# Fitting a nanobody to a helix and strand of adenosylmethionine decarboxylase

A methionine sits on a strand beside a helix, a greasy spot amid mostly charged side chains. This is our site on the target, adenosylmethionine decarboxylase from Actinomycetota, and the binder is a nanobody. All structures and binding outcomes here are computed predictions, with nothing measured in an assay.

Target sequence: MRLYAMDAWVRRPAVLTDVGTLRTSMYAAAEAGGATVVGEEFFVFPNGAVTGVLVLAQSHLSIHTWPELSLANVDLLSYGELRGDVVLRVLEERLDVERMNVTCIERAVG

Starting binder: DVQLVESGGGLVQPGGSLRLSCAASESIIKKYKMAWYRQGPGEQRELVAVITLLGSTTYADSVKGRFTISRDNAKNMVYLLMSNLRPEDTAVYYCNRRGRDPWGQGTQVTVSS

Numbering runs sequentially along each chain rather than by an antibody scheme. Each mutant is made from the best design so far and compared with it.

## The strand and its neighbouring loops

Do K31Y in CDR1 and R98D in CDR3 together help or harm binding?

Prediction: They harm it, and the pair is dropped. Binder Lys31 only grazes the target's strand, while binder Arg98 forms a salt bridge with target Asp96. The mutant cannot be placed reliably. Aspartate might repel Asp96, but either change could be responsible.

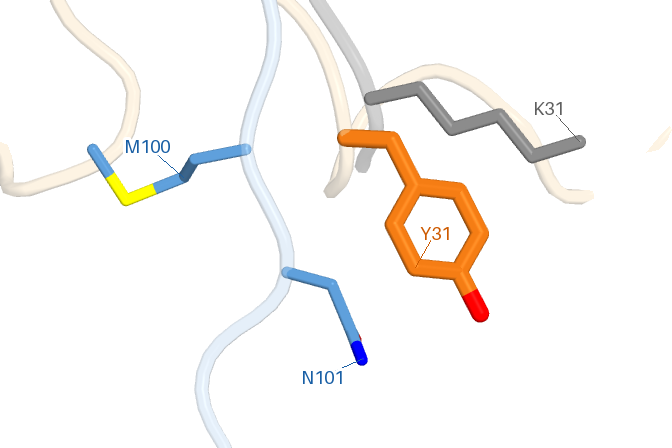
K31Y near target Met100 and Asn101, with the old side chain gray, the new one orange and target residues blue. Only one of the repeated predictions is pictured each time, with dashes for its possible hydrogen bonds; the discussion ignores those that don't recur across predictions.

How would L53V in CDR2 alter the interaction?

Prediction: It would strengthen it greatly, giving a new best design so far. Like leucine, valine packs against target Met100 and hydrogen-bonds through its backbone to target Glu92, but it no longer touches target Arg99. The shorter side chain may let the loop settle more comfortably.

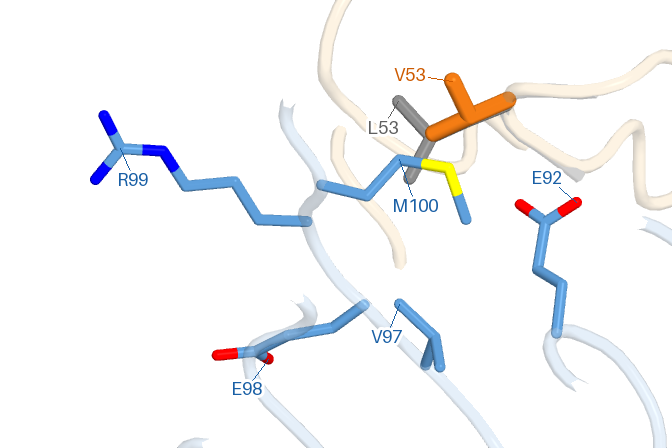
L53V with target Glu92 and Val97 through Met100.

Are L54R in CDR2 and R98L bad news for binding?

Prediction: Yes, binding suffers badly, so neither stays. Binder Leu54 nestles among target Leu88, Arg89, Glu92 and Met100, and no dependable pose emerges for the mutant. Arginine may suit that partly greasy pocket poorly, though Leu98 also gives up the charge that pairs with target Asp96.

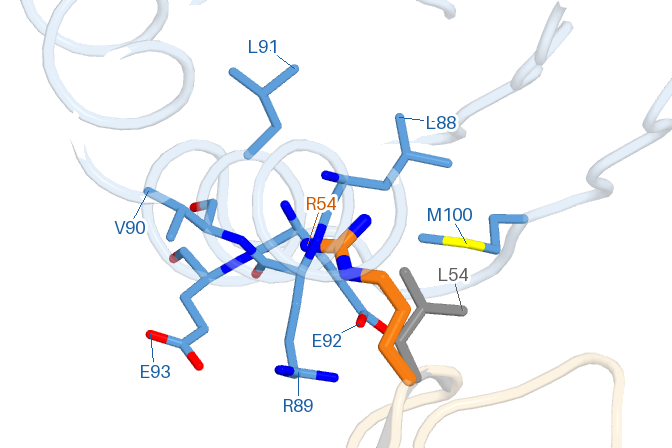
L54R overlaid on the earlier design's pose, with target Leu88 through Glu93 and Met100.

Would R98K compromise the binder's hold?

Prediction: Unlikely; the hold stays about the same, and Arg98 remains. Lysine keeps the backbone hydrogen bond to target Arg11. It loses both the salt bridge to target Asp96 and the close approach to Arg11's like charge, effects that may cancel.

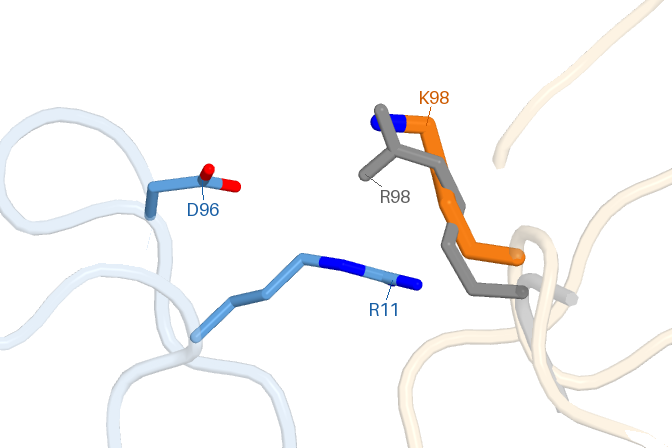
R98K with target Arg11 and Asp96.

## The charged rim

Do S56R in CDR2 and R100K in CDR3 help or harm?

Prediction: They harm binding and are discarded. Binder Ser56 rests against target Arg89 and Glu93, hydrogen-bonding to the latter, whereas arginine hardly reaches either. Binder Lys100 preserves the salt bridge to target Glu98, so position 56 is the likelier cause.

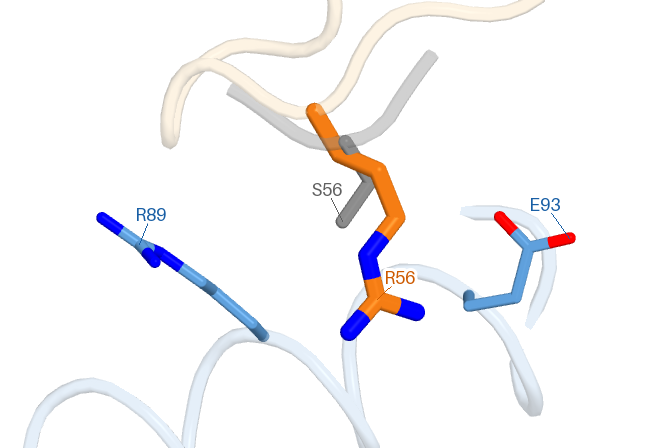
S56R with target Arg89 and Glu93.

What would K33R in CDR1 do to the interaction?

Prediction: Very little, so Lys33 stays. Arginine retains the salt bridge to target Asp96 and the backbone pairing and packing with target Glu98. It loses a hydrogen bond to target Val97's backbone and nears the positive target Arg11, apparently at little cost.

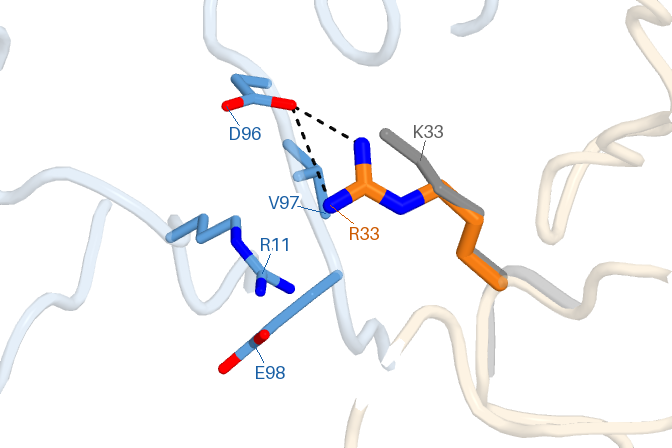
K33R with target Arg11, Asp96, Val97 and Glu98.

Do Y32F and K33S, both in CDR1, spell trouble?

Prediction: No, the pair is about neutral and is not adopted. Phenylalanine lies against target Arg99 as tyrosine does. Serine keeps the contacts with target Glu98 but loses those with Asp96 and Val97. Binder Arg98, which now also packs against target Arg11, may compensate with its own positive charge.

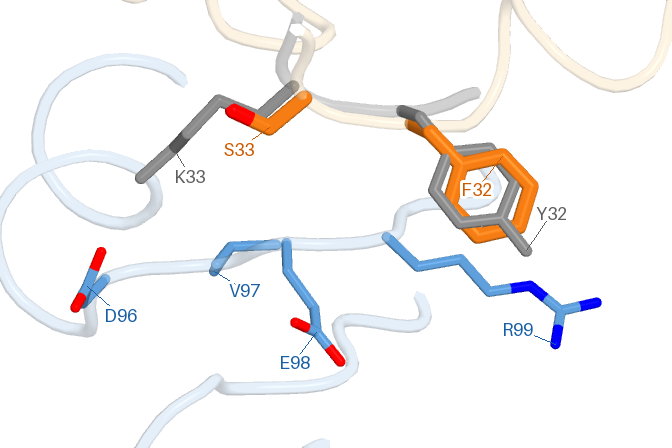
K33S and Y32F with target Asp96 through Arg99.

Would R100N loosen the binder's grip?

Prediction: Probably not; the grip is much the same, and Arg100 is retained. A hydrogen bond replaces the salt bridge to target Glu98, and binder Lys33 stops packing on that residue. A neutral polar partner seems sufficient at position 100.

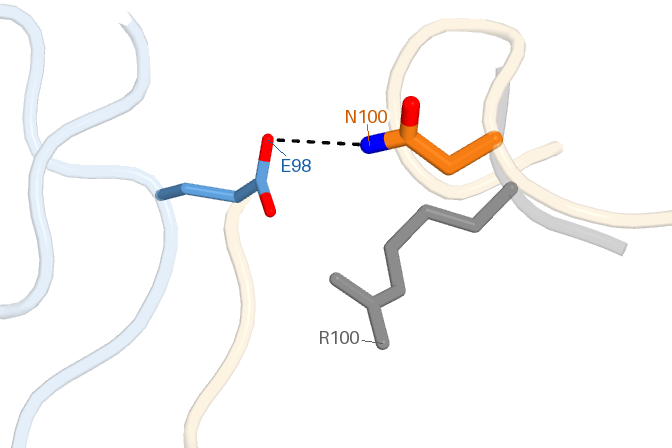
R100N with target Glu98.

## CDR1 along the strand

Do K31Y and V53L together help or harm?

Prediction: They harm binding greatly and are set aside. Binder Lys31 now pairs backbones with target Met100, and binder Val53 packs on that same residue. The mutant has no trustworthy pose. Returning to leucine undoes an earlier gain, so tyrosine's share of the damage is unclear.

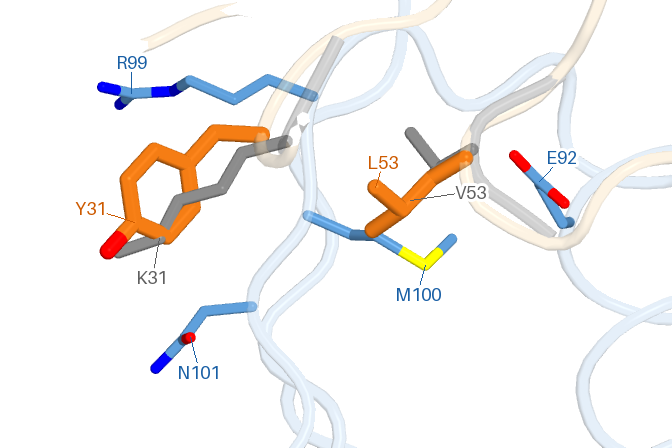
K31Y and V53L with target Glu92, Arg99, Met100 and Asn101.

How would K31N with R98Q affect the interaction?

Prediction: They would strengthen it, and this mutant becomes the best design so far. Binder Asn31 keeps the backbone pairing with target Met100 and adds a side-chain hydrogen bond to that backbone. Binder Gln98 keeps the backbone bond to target Arg11, shedding both the nearby like charge and the Asp96 salt bridge. Either change, or both, could supply the gain.

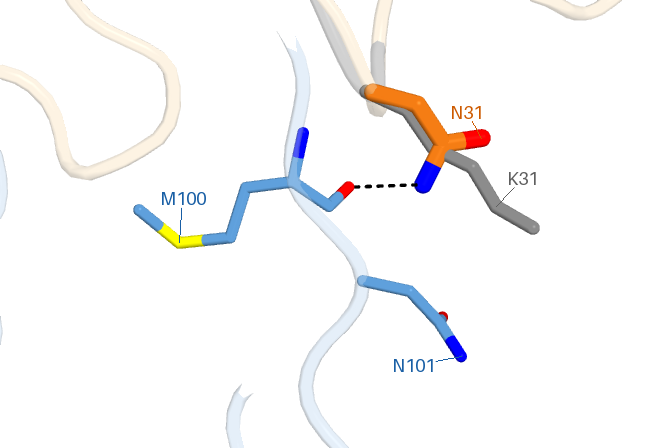
K31N with target Met100 and Asn101.

Is Y32D bad news for binding?

Prediction: Yes, binding drops sharply, and Tyr32 stays. Aspartate still touches target Arg99 but forms no salt bridge, and CDR3 loses its contacts with target Arg11, including binder Gln98's backbone bond. A broad ring probably supports the pose better than a short charged group.

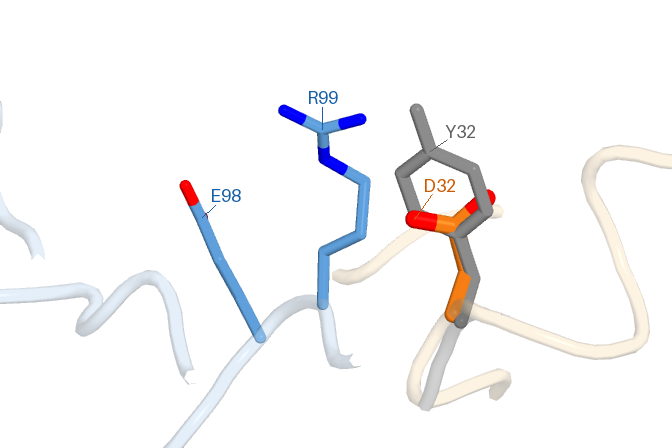
Y32D with target Glu98 and Arg99.

Would Y32R compromise the hold?

Prediction: Yes, the hold weakens, so the change is dropped. Arginine packs against target Arg99 but brings like charges together, and binder Asn31 loses its side-chain bond to target Met100. With both charges faring poorly, position 32 appears to prefer an uncharged ring.

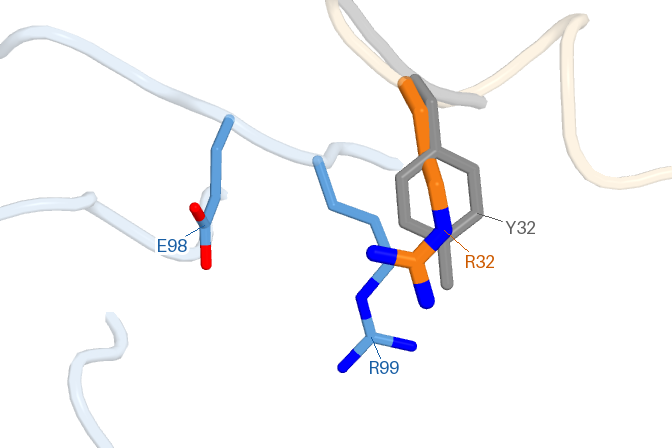
Y32R with target Glu98 and Arg99.

## The helix and the acidic loop

Does L54E help or harm?

Prediction: It harms binding severely, and Leu54 stays. Leucine fills the pocket between the target's helix and Met100, with backbone bonds to target Arg89 and Glu92. The glutamate mutant yields no convincing pose, plausibly because it buries a negative charge beside Glu92.

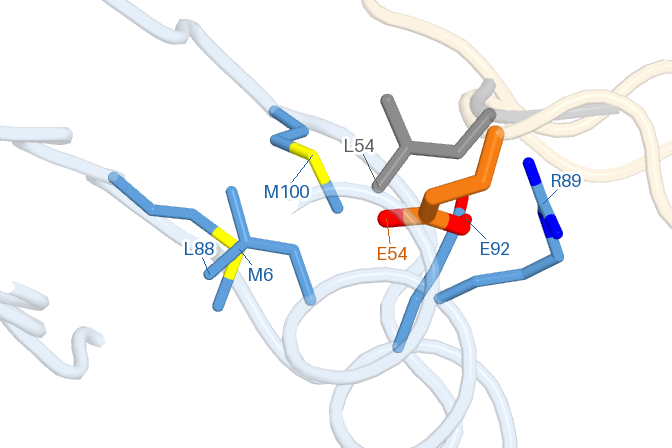
L54E overlaid on the earlier design's pose, with target Met6, Leu88, Arg89, Glu92 and Met100.

How would K33S alone change the interaction?

Prediction: It would weaken it greatly, so Lys33 remains. Serine pairs backbones with target Glu98 and bonds to target Val97's backbone, but the Asp96 salt bridge, the packing on Glu98 and CDR3's contacts with target Arg11 disappear.

Recall that this change is tolerated alongside Y32F while the binder still has Arg98. With Gln98, Lys33 is the only salt-bridge partner left for target Asp96. That may explain the contrast, although the two mutants also differ at positions 31 and 32.

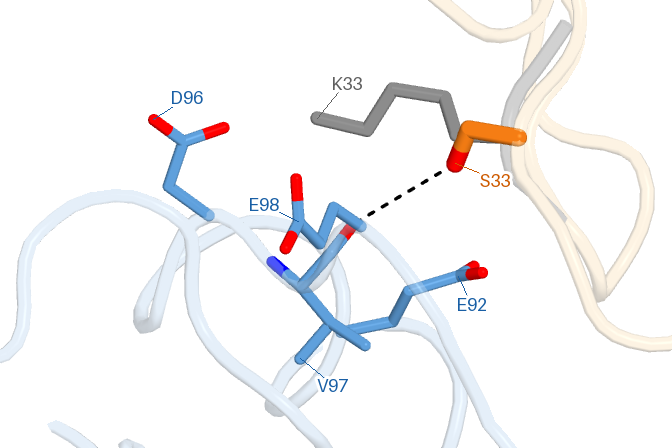
K33S with target Glu92, Asp96, Val97 and Glu98.

Are Y32F and L54F a problem for binding?

Prediction: Yes, binding suffers, and neither is kept. Binder Phe32 preserves the contact with target Arg99. Binder Phe54 still meets target Leu88, Arg89 and Met100 but loses the packing on Glu92 and the backbone bond to Arg89, which binder Ser56 also stops touching. The ring may be too bulky for this pocket, though the change is not tested alone.

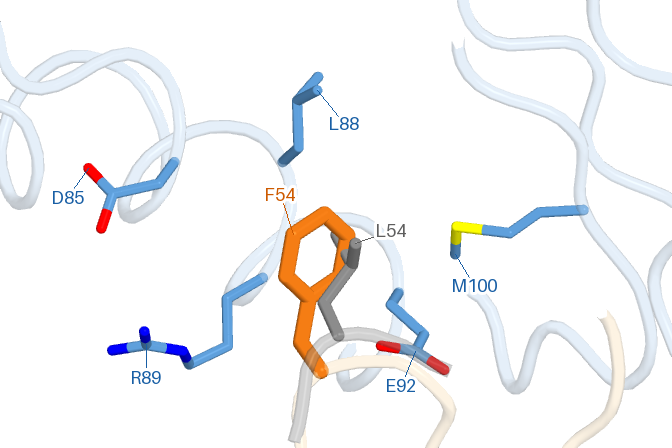
L54F with target Asp85, Leu88, Arg89, Glu92 and Met100.

Would S56Y undermine the binder's hold?

Prediction: Yes, by a wide margin, so Ser56 stays. Tyrosine leans on target Glu93 but loses serine's hydrogen bond to it and the contact with target Arg89. As with arginine here, a large side chain seems unable to tuck against the helix.

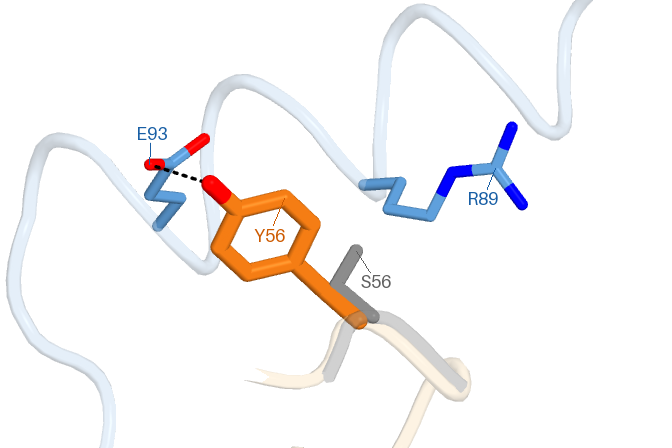
S56Y with target Arg89 and Glu93.

Does K33D help or harm?

Prediction: It harms binding greatly and is discarded. Binder Lys33 bridges to target Asp96 and packs on target Glu98, whereas the mutant cannot be positioned with confidence. Aspartate would probably be repelled by both acids.

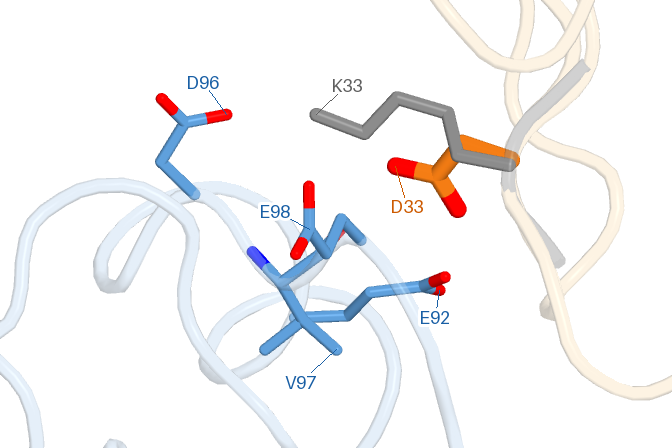
K33D overlaid on the earlier design's pose, with target Glu92, Asp96, Val97 and Glu98.

## What this target wants

The best design overall carries K31N, L53V and R98Q. Its predicted binding is far better than the starting design's, and its modelled interface is moderately confident.

Final binder: DVQLVESGGGLVQPGGSLRLSCAASESIIKNYKMAWYRQGPGEQRELVAVITVLGSTTYADSVKGRFTISRDNAKNMVYLLMSNLRPEDTAVYYCNRQGRDPWGQGTQVTVSS

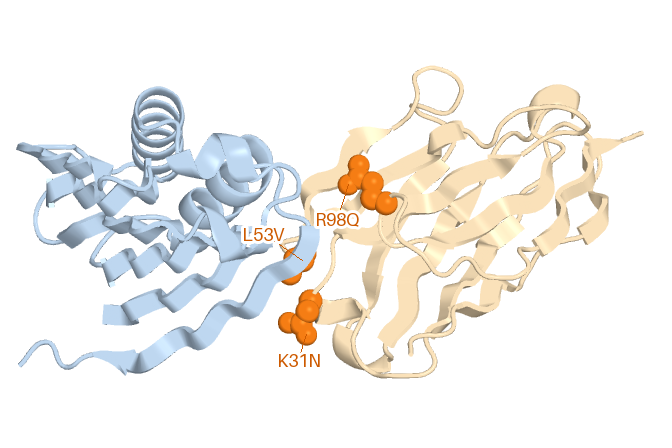
The final complex, with the target pale blue, the binder pale orange and side chains that differ from the start as orange spheres.

In CDR2, the predictions favor compact hydrophobic side chains around target Met100: valine at binder position 53 and leucine at 54. Against the target's helix, they favor small hydroxyl groups, with binder Ser56 bonding to Glu93 and the untested Thr52 to Glu92.

In CDR1, they favor backbone pairing with the target's strand, an uncharged aromatic at 32 against target Arg99, and a positive side chain at 33 for target Asp96, especially when position 98 is neutral. Asparagine at 31 and glutamine at 98 are favored as a pair. Binder position 100 looks more forgiving, with arginine or asparagine both engaging target Glu98.

The predictions argue against charge at 32 or 54, an acid at 33, leucine at 53 and bulk at 56. Tyrosine at 31 and phenylalanine at 54 also look doubtful, though both are seen only alongside other changes.